# Fitting a nanobody to TsaE, side chain by side chain

The patch covered by this nanobody combined proline-containing loops, a short stretch of strand and a helix bearing glutamates. It belonged to the tRNA threonylcarbamoyladenosine biosynthesis protein TsaE from Gemmatimonadota.

Target sequence: MIRPLTQAELEAEGVALGRSLPPGTLLTFEGELGAGKTTFIKAIARGLGVAAATSPTYALVHRYRARRGPVFHLDCFRLRAPDEAADLDWEGLLGEGDAILVEWPERAGAWLPQPARRFRLHHLPDADRRGLEIV

Starting nanobody: QVQLVESGGGLVQAGGSLRLSCAASGFTSLFLSIAWFRRAPGKEREFVAAIFLRSGSIFYTDSVKGRFTISRDHAKNTVSLQMNSLRPEDTAVYYCATRLRGSQYDYWGQGTRVTVSA

Here is the predicted structure of the unmutated complex.
């Protein structure tokens, strides 16, 4: 089911989710460019106590300081091949991170650990809204 | 087989204390974290406290911070939750849970009931 949300509603949902996440949770975010992934991830990060979060532009793994512990943000868009995901220390990330937030998870192929939840963001005809789907 | 057995629940007056224990067995060297969750009547299960077993990092939900203490007894392979300054809203079934190599808490105990009377 795709839930249509305004930007404010999407942000509120993200903050609430971040405040409720059990430590060690891995989440994935699918969707086209501009579909709301960055907005939702930033909101989740705020809920986890990250003061300012931006998507890394030239790093695969970004480590954010947060209230409880580190938050890892992986932007898999720039993976040249799934084999680059094999070189990541997924066990280390899962054993240390308060949360692991993975954009473009399809680029990681079979190396991606089983996520706790998979989100998909959608463009909608109403430009003021985005679709949020739990896959 | 992973098994988690909670104990220590009961009835207590507001302001009182209880100590919960989670006895773990089966593949315990593979555990990444042990966490306590609770489910109040009519509500969804929520995270309470966790300990990451390699790093020793400890996490609490905001509503219990300063009142609850999670700790680990390596010799007995147990994780305890000391609950002080209990409030009626802490009334719930408390579960311990673990995750091994993934991000999901896939292994759960049967739960122990905590009732805090006004």
């Amino acid at each position: 089911m795709i839930r249509p949300l305004t930007q404010a509603e999407l942000e509120a949902e993200g903050v609430a989710l971040g405040r409720s996440l059990p430590p060690g949770t891995l989440l994935t975010f699918e969707g086209e460019l501009g579909a709301g992934k960055t907005t939702f991830i930033k909101a989740i990060a705020r809920g986890l106590g990250v003061a300012a979060a931006t998507s890394p532009t030239y790093a695969l793994v970004h480590r954010y300081r947060a209230r409880r512990g580190p938050v890892f943000h992986l932007d898999c868009f720039r993976l040249r091949a799934p084999d680059e995901a094999a070189d990541l220390d997924w066990e280390g990330l899962l054993g240390e991170g308060d949360a692991i937030l993975v954009e473009w998870p399809e680029r990681a192929g079979a190396w991606l650990p089983q996520p706790a939840r998979r989100f998909r963001l959608h463009h909608l005809p109403d430009a003021d809204r985005r679709g949020l789907e739990i896959v | 087989q992973v098994q988690l057995v909670e104990s220590g629940g009961g009835l207590v007056q507001a302001g009182g204390s209880l100590r919960l224990s989670c006895a773990a067995s089966g593949f315990t060297s593979l555990f990444l974290s042990i966490a306590w969750f609770r489910r109040a009547p009519g509500k969804e299960r929520e995270f309470v406290a966790a300990i990451f077993l390699r790093s020793g990092s400890i996490f609490y939900t905001d509503s219990v911070k300063g009142r609850f203490t999670i700790s680990r007894d390596h010799a007995k392979n147990t994780v305890s939750l000391q609950m002080n300054s209990l409030r009626p809203e802490d009334t719930a079934v408390y579960y311990c849970a673990t995750r091994l190599r993934g991000s999901q808490y896939d292994y759960w105990g049967q739960g122990t009931r905590v009732t805090v009377s006004a």

All structures, and all verdicts on whether a mutation helped, harmed or maintained binding, came from computation rather than experiment. Each variant was built on the best design so far, the incumbent, and compared with it. Mutations were always in the binder, and numbering is sequential along each chain, with no antibody scheme.

## 1. p.Phe59Asp

In CDR2, p.Phe59Asp was predicted to be severely damaging. Phenylalanine had rested against target Pro23, Arg68 and Asp98, whereas the variant could not be placed reliably. Aspartate probably sacrificed that packing while bringing negative charge near Asp98.

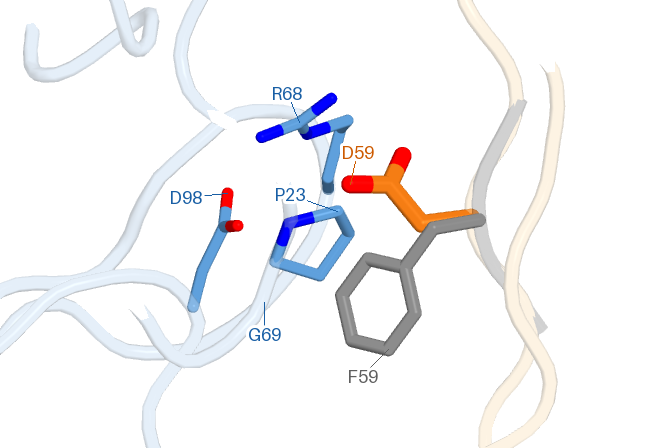
The p.Phe59Asp variant on the earlier pose, with the old side chain gray, the new one orange and target Pro23, Arg68 and Asp98 blue. Each close-up shows one of several predicted models, with close polar atoms joined by dashes; a bond that most other predictions lack is treated as absent in the text.

## 2. p.Tyr105Val

The modelled interface deteriorated sharply with p.Tyr105Val. This CDR3 tyrosine had lain against target Pro22 and hydrogen-bonded to the Pro23 backbone. Valine, short and lacking a hydroxyl, presumably could not fill that role, and no dependable binding arrangement emerged.

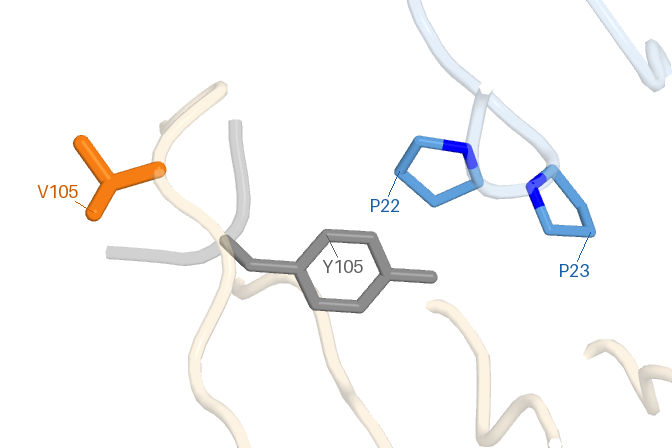
The p.Tyr105Val site beside target Pro22 and Pro23.

## 3. p.Ser55Asn

The CDR2 mutation p.Ser55Asn was computed to be favorable, giving a new incumbent. Serine had only grazed target Gly95, while asparagine brushed Glu96 too. A longer polar side chain may have suited the helix end, though such faint contacts explained little.

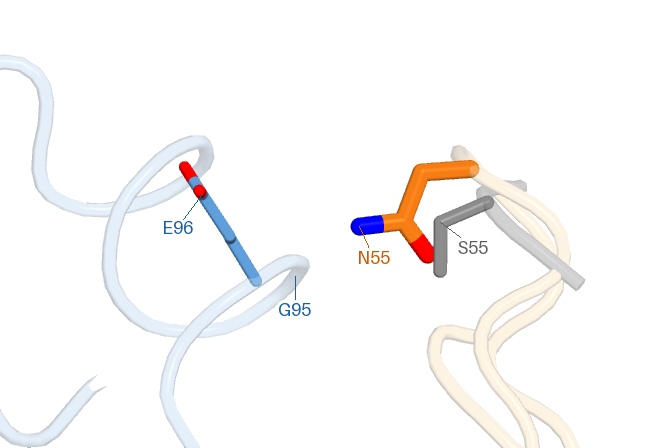
Target Gly95 and Glu96 near p.Ser55Asn.

## 4. p.Leu53Glu

Predicted to be tolerated, p.Leu53Glu made little difference and was not kept. Neither residue at this CDR2 position touched the target consistently. Neighboring binder Arg54 traded its packing and salt bridge with target Glu91 for a bridge to Asp89, perhaps an even exchange.

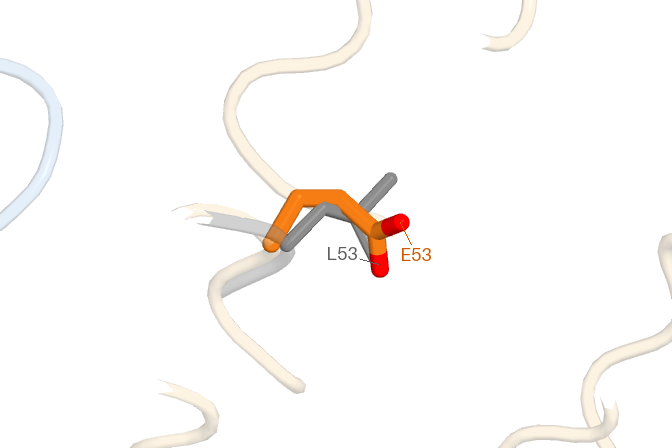
The p.Leu53Glu site, with no target residue close enough to draw.

## 5. p.Ser103His + p.Tyr105Leu

Together, p.Ser103His + p.Tyr105Leu were computed to be strongly unfavorable. In CDR3, Ser103 had nestled against target Thr25 and Leu26 and hydrogen-bonded to the Leu26 and Ala116 backbones, while binder Tyr105 bonded to target Pro23. The variant had no convincing placement. Crowding by histidine, loss of the tyrosine, or both could have been responsible.

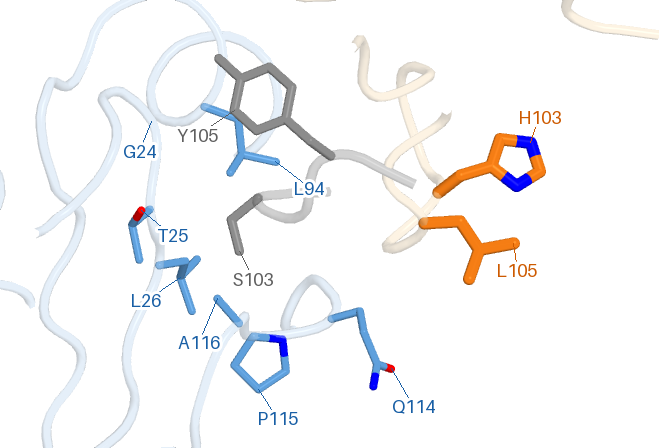
The p.Ser103His + p.Tyr105Leu variant on the earlier pose, near target Thr25, Leu26 and Ala116.

## 6. p.Gln104Trp

With p.Gln104Trp in CDR3, the modelled interface deteriorated. Glutamine and tryptophan both leaned on target Ala116, so the large ring found no additional partner. The contacts did not reveal why it fared worse.

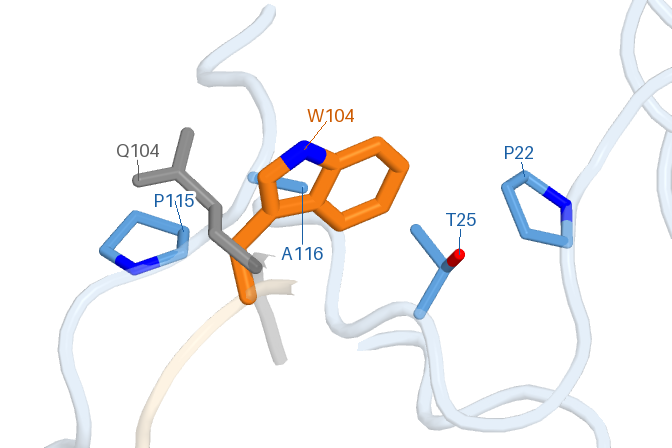
Target Pro22, Thr25, Pro115 and Ala116 around p.Gln104Trp.

## 7. p.Phe52Leu + p.Tyr105Phe

The pair p.Phe52Leu + p.Tyr105Phe was predicted to be highly damaging. Phe52 in CDR2 had covered target Pro23, Gly95, Glu96 and Gly97. Leucine removed its flat ring, while phenylalanine at 105 lacked the hydroxyl for bonding to the target's Pro23 backbone. The complex became uncertain, and neither mutation could be blamed alone.

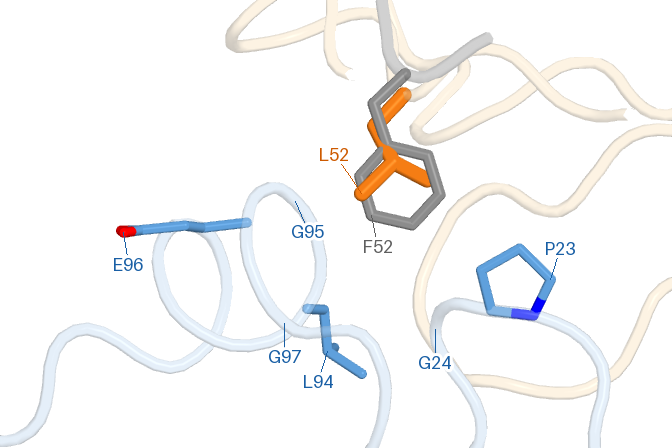
The p.Phe52Leu site among target Pro23, Gly95, Glu96 and Gly97.

## 8. p.Phe52Tyr

Adding a hydroxyl through p.Phe52Tyr was computed to be unfavorable. Tyrosine still met target Pro23, Gly95 and Glu96 and gained hydrogen bonds to the Gly24 and Gly97 backbones. However, it no longer packed against Gly97, and binder Arg54 lost its hold on target Glu91. The new bonds may not have repaid those losses and the cost of burying a polar group.

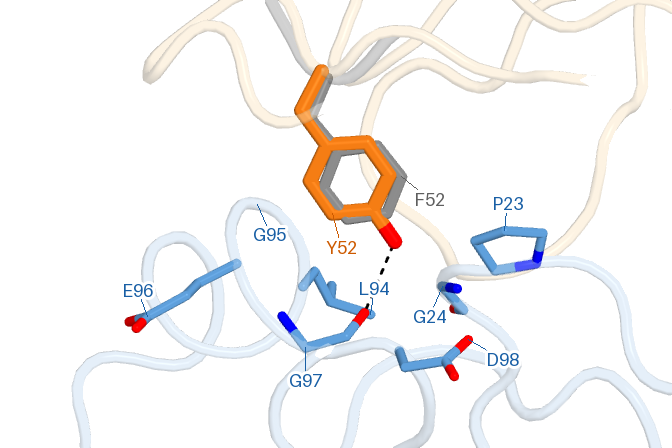
Target Pro23, Gly24, Gly95, Glu96 and Gly97 surrounding p.Phe52Tyr.

## 9. p.Ile58Leu + p.Gly102Asn

The modelled interface improved with p.Ile58Leu + p.Gly102Asn, and both joined Asn55 in the incumbent. Before and after, CDR2 position 58 lacked a lasting target contact, and CDR3 position 102 merely skimmed target Leu94 and Gln114. Binder Arg101 gained a salt bridge to target Glu91, against which binder Arg54 stopped packing. The benefit may have been indirect and could not be assigned to either mutation.

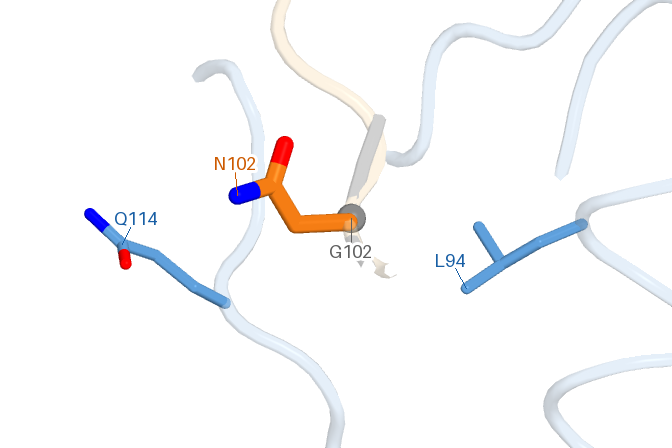
The p.Gly102Asn site with target Leu94 and Gln114.

## 10. p.Tyr105Ala

Truncation by p.Tyr105Ala was predicted to be very damaging. Alanine offered neither the ring that had met target Pro22 nor a hydroxyl for the Pro23 backbone, probably explaining why no trustworthy pose remained.

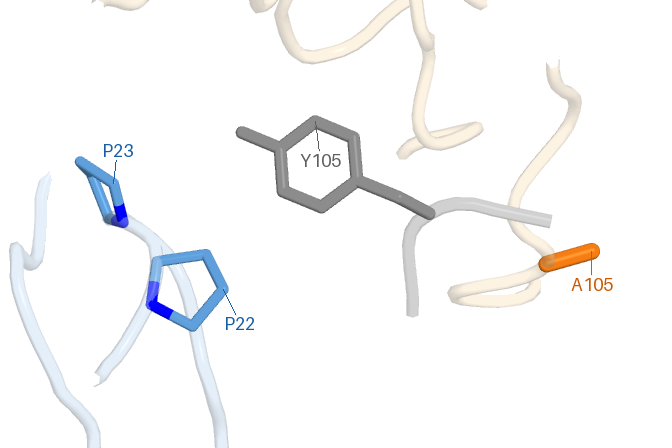
The p.Tyr105Ala variant on the earlier pose, beside target Pro22 and Pro23.

## 11. p.Arg54Asn + p.Gln104Tyr

Combining p.Arg54Asn + p.Gln104Tyr made the modelled interface deteriorate greatly. Binder Arg54 had formed a salt bridge with target Glu91, and binder Gln104 had hydrogen-bonded to target Gln114 and touched Ala116. The variant's placement was unresolved, possibly through lost charge, added bulk or both.

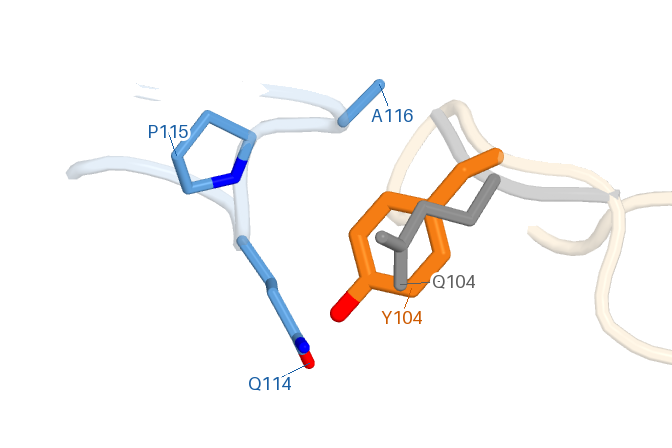
The p.Gln104Tyr site on the earlier pose, with target Gln114, Pro115 and Ala116.

## 12. p.Leu32Arg

In CDR1, p.Leu32Arg was computed to be unfavorable. Leucine had lightly touched target Leu94 and Gly95, whereas arginine pressed against Leu94 and formed a salt bridge with Glu91. Binder Ala50 and Arg101 also gained packing, but binder Ser103 lost contacts with target Thr25, Leu26 and Gln114. Gains at the helix seemingly came at the strand's expense.

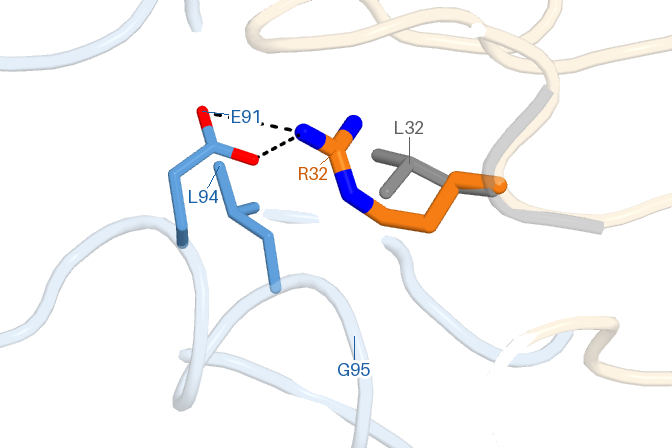
Target Glu91, Leu94 and Gly95 near p.Leu32Arg.

## 13. p.Phe52Leu + p.Arg101Gly

A steep deterioration of the modelled interface followed p.Phe52Leu + p.Arg101Gly. The binder gave up both the ring spanning target Pro23 and the helix end and a CDR3 salt bridge to target Glu91, leaving no credible pose. Both Leu52 variants thus fared badly, which was suggestive, but each carried a second mutation.

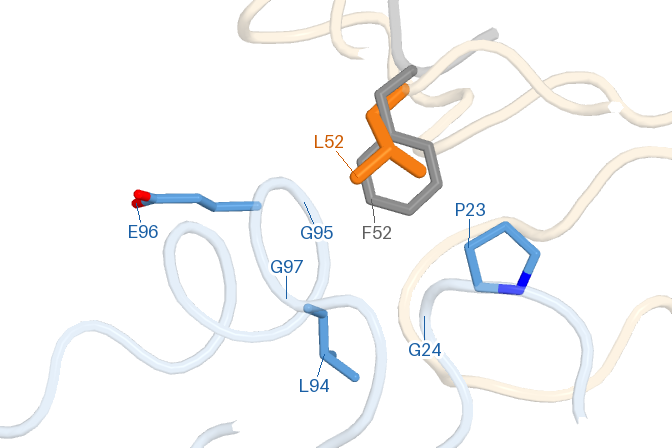
The p.Phe52Leu site facing target Pro23, Gly95, Glu96 and Gly97.

## 14. p.Leu32Lys

The mutation p.Leu32Lys was predicted to be damaging. Like arginine, lysine replaced glancing contacts with packing against target Leu94 and a salt bridge to Glu91. This time binder Gln104 lost its hydrogen bond to target Gln114. The bridge perhaps earned too little to offset removing water from the charges.

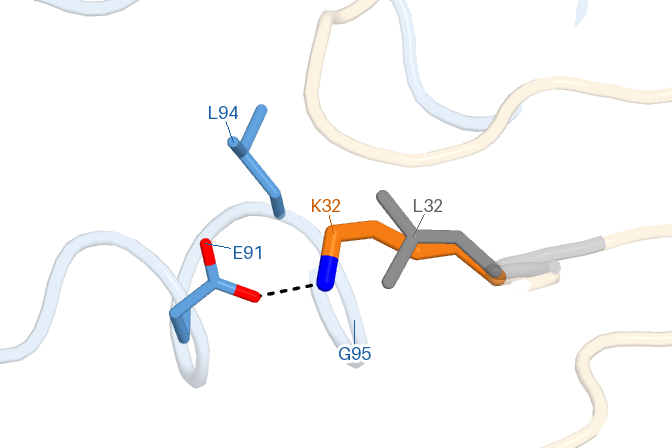
Target Glu91, Leu94 and Gly95 beside p.Leu32Lys.

## 15. p.Phe52Arg

Introducing p.Phe52Arg was computed to be highly unfavorable. The phenylalanine's seat on target Pro23 and Gly95 through Gly97 gave way to an uncertain complex. This surface of proline and backbone apparently preferred a nonpolar ring to a flexible, charged chain.

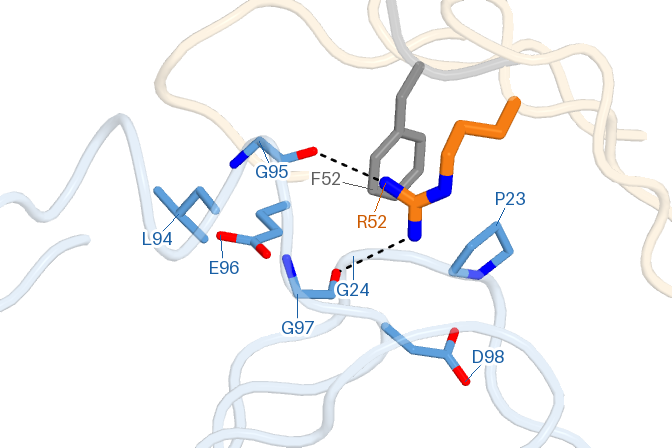
The p.Phe52Arg site with target Pro23, Gly95, Glu96 and Gly97.

## 16. p.Tyr105Ile

Under p.Tyr105Ile, the modelled interface deteriorated drastically. Isoleucine made no persistent target contact, forfeiting the tyrosine's grip on target Pro22 and Pro23. Contacts elsewhere shifted without compensating. Like valine and alanine, it probably lacked the necessary reach and hydrogen bonding.

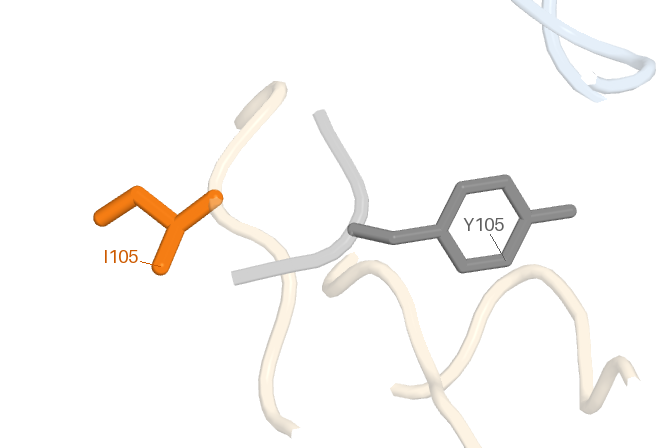
The p.Tyr105Ile site with the old binder laid onto the new pose and no target residue close enough to draw.

## 17. p.Ser103Gly

Removing a side chain with p.Ser103Gly was predicted to be advantageous, and this variant became the incumbent. Serine had touched target Thr25 and Leu26 and bonded to the Gln114 and Ala116 backbones. Glycine instead made backbone-to-backbone hydrogen bonds with Leu26 and Gln114, perhaps letting CDR3 settle closer.

Binder Leu32 and Asn102 now packed against target Leu94 and Gln114 respectively, and binder Arg99 bonded to the backbone of target Gly24. The binder's Arg101 salt bridge and Gln104 hydrogen bond were lost.

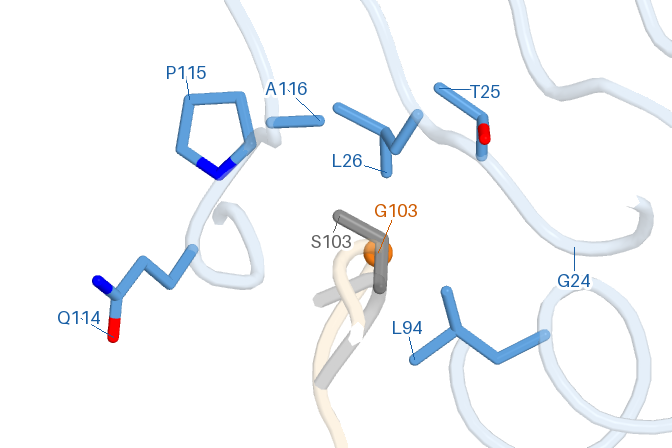
Target Thr25, Leu26, Gln114 and Ala116 around p.Ser103Gly.

## 18. p.Leu32Val

The shortening mutation p.Leu32Val was computed to be unfavorable. Leucine had sat against target Leu94, but valine only grazed Leu94 and Gly95, suggesting too little reach for this hydrophobic contact.

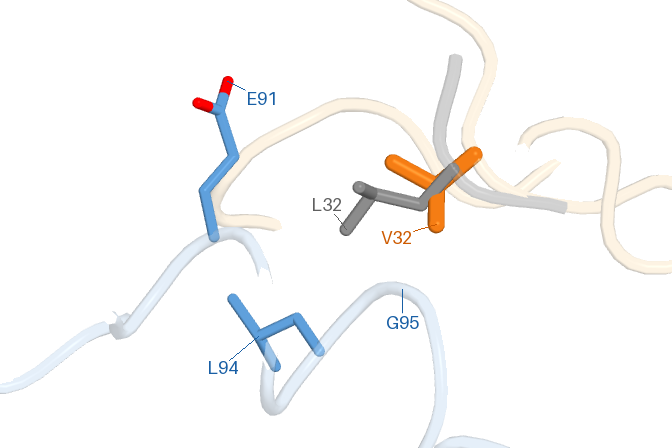
The p.Leu32Val site near target Glu91, Leu94 and Gly95.

## What this target wants from a binder

The best design was variant 17, carrying p.Ser55Asn + p.Ile58Leu + p.Gly102Asn + p.Ser103Gly. Its interface was confidently modelled and greatly improved over the start.

Final sequence: QVQLVESGGGLVQAGGSLRLSCAASGFTSLFLSIAWFRRAPGKEREFVAAIFLRNGSLFYTDSVKGRFTISRDHAKNTVSLQMNSLRPEDTAVYYCATRLRNGQYDYWGQGTRVTVSA

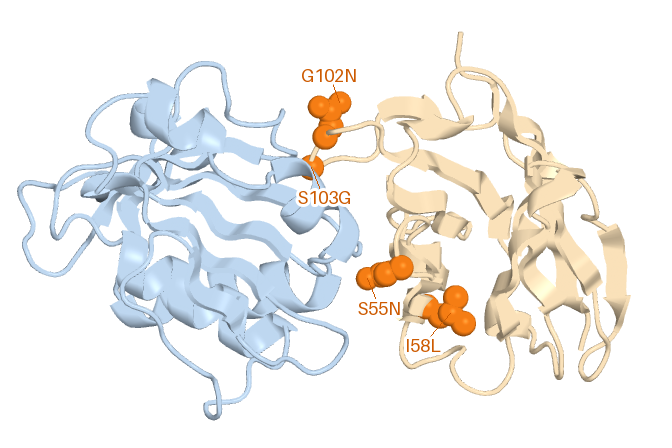
The final complex, with the target pale blue, the binder pale orange and side chains that differ from the start as orange spheres.

The predictions favor aromatic rings around target Pro22 and Pro23: phenylalanine at binder positions 52 and 59 and tyrosine at 105. Framework Phe37 and Phe47 also covered these prolines, binder Asp62 paired with target Arg67, and binder Arg99 bonded to target backbone, although none of these was varied.

Elsewhere in the binder, the models favor glycine at 103 beside the strand, leucine at 32 against the helix, asparagine at 55 and glutamine over tryptophan at 104. Leu58 and Asn102 are supported only as a pair. The predictions argue against aliphatic residues at 105, aspartate at 59, added polarity at 52 and a positive or shorter side chain at 32, even where the replacement offers a new hydrogen bond or salt bridge.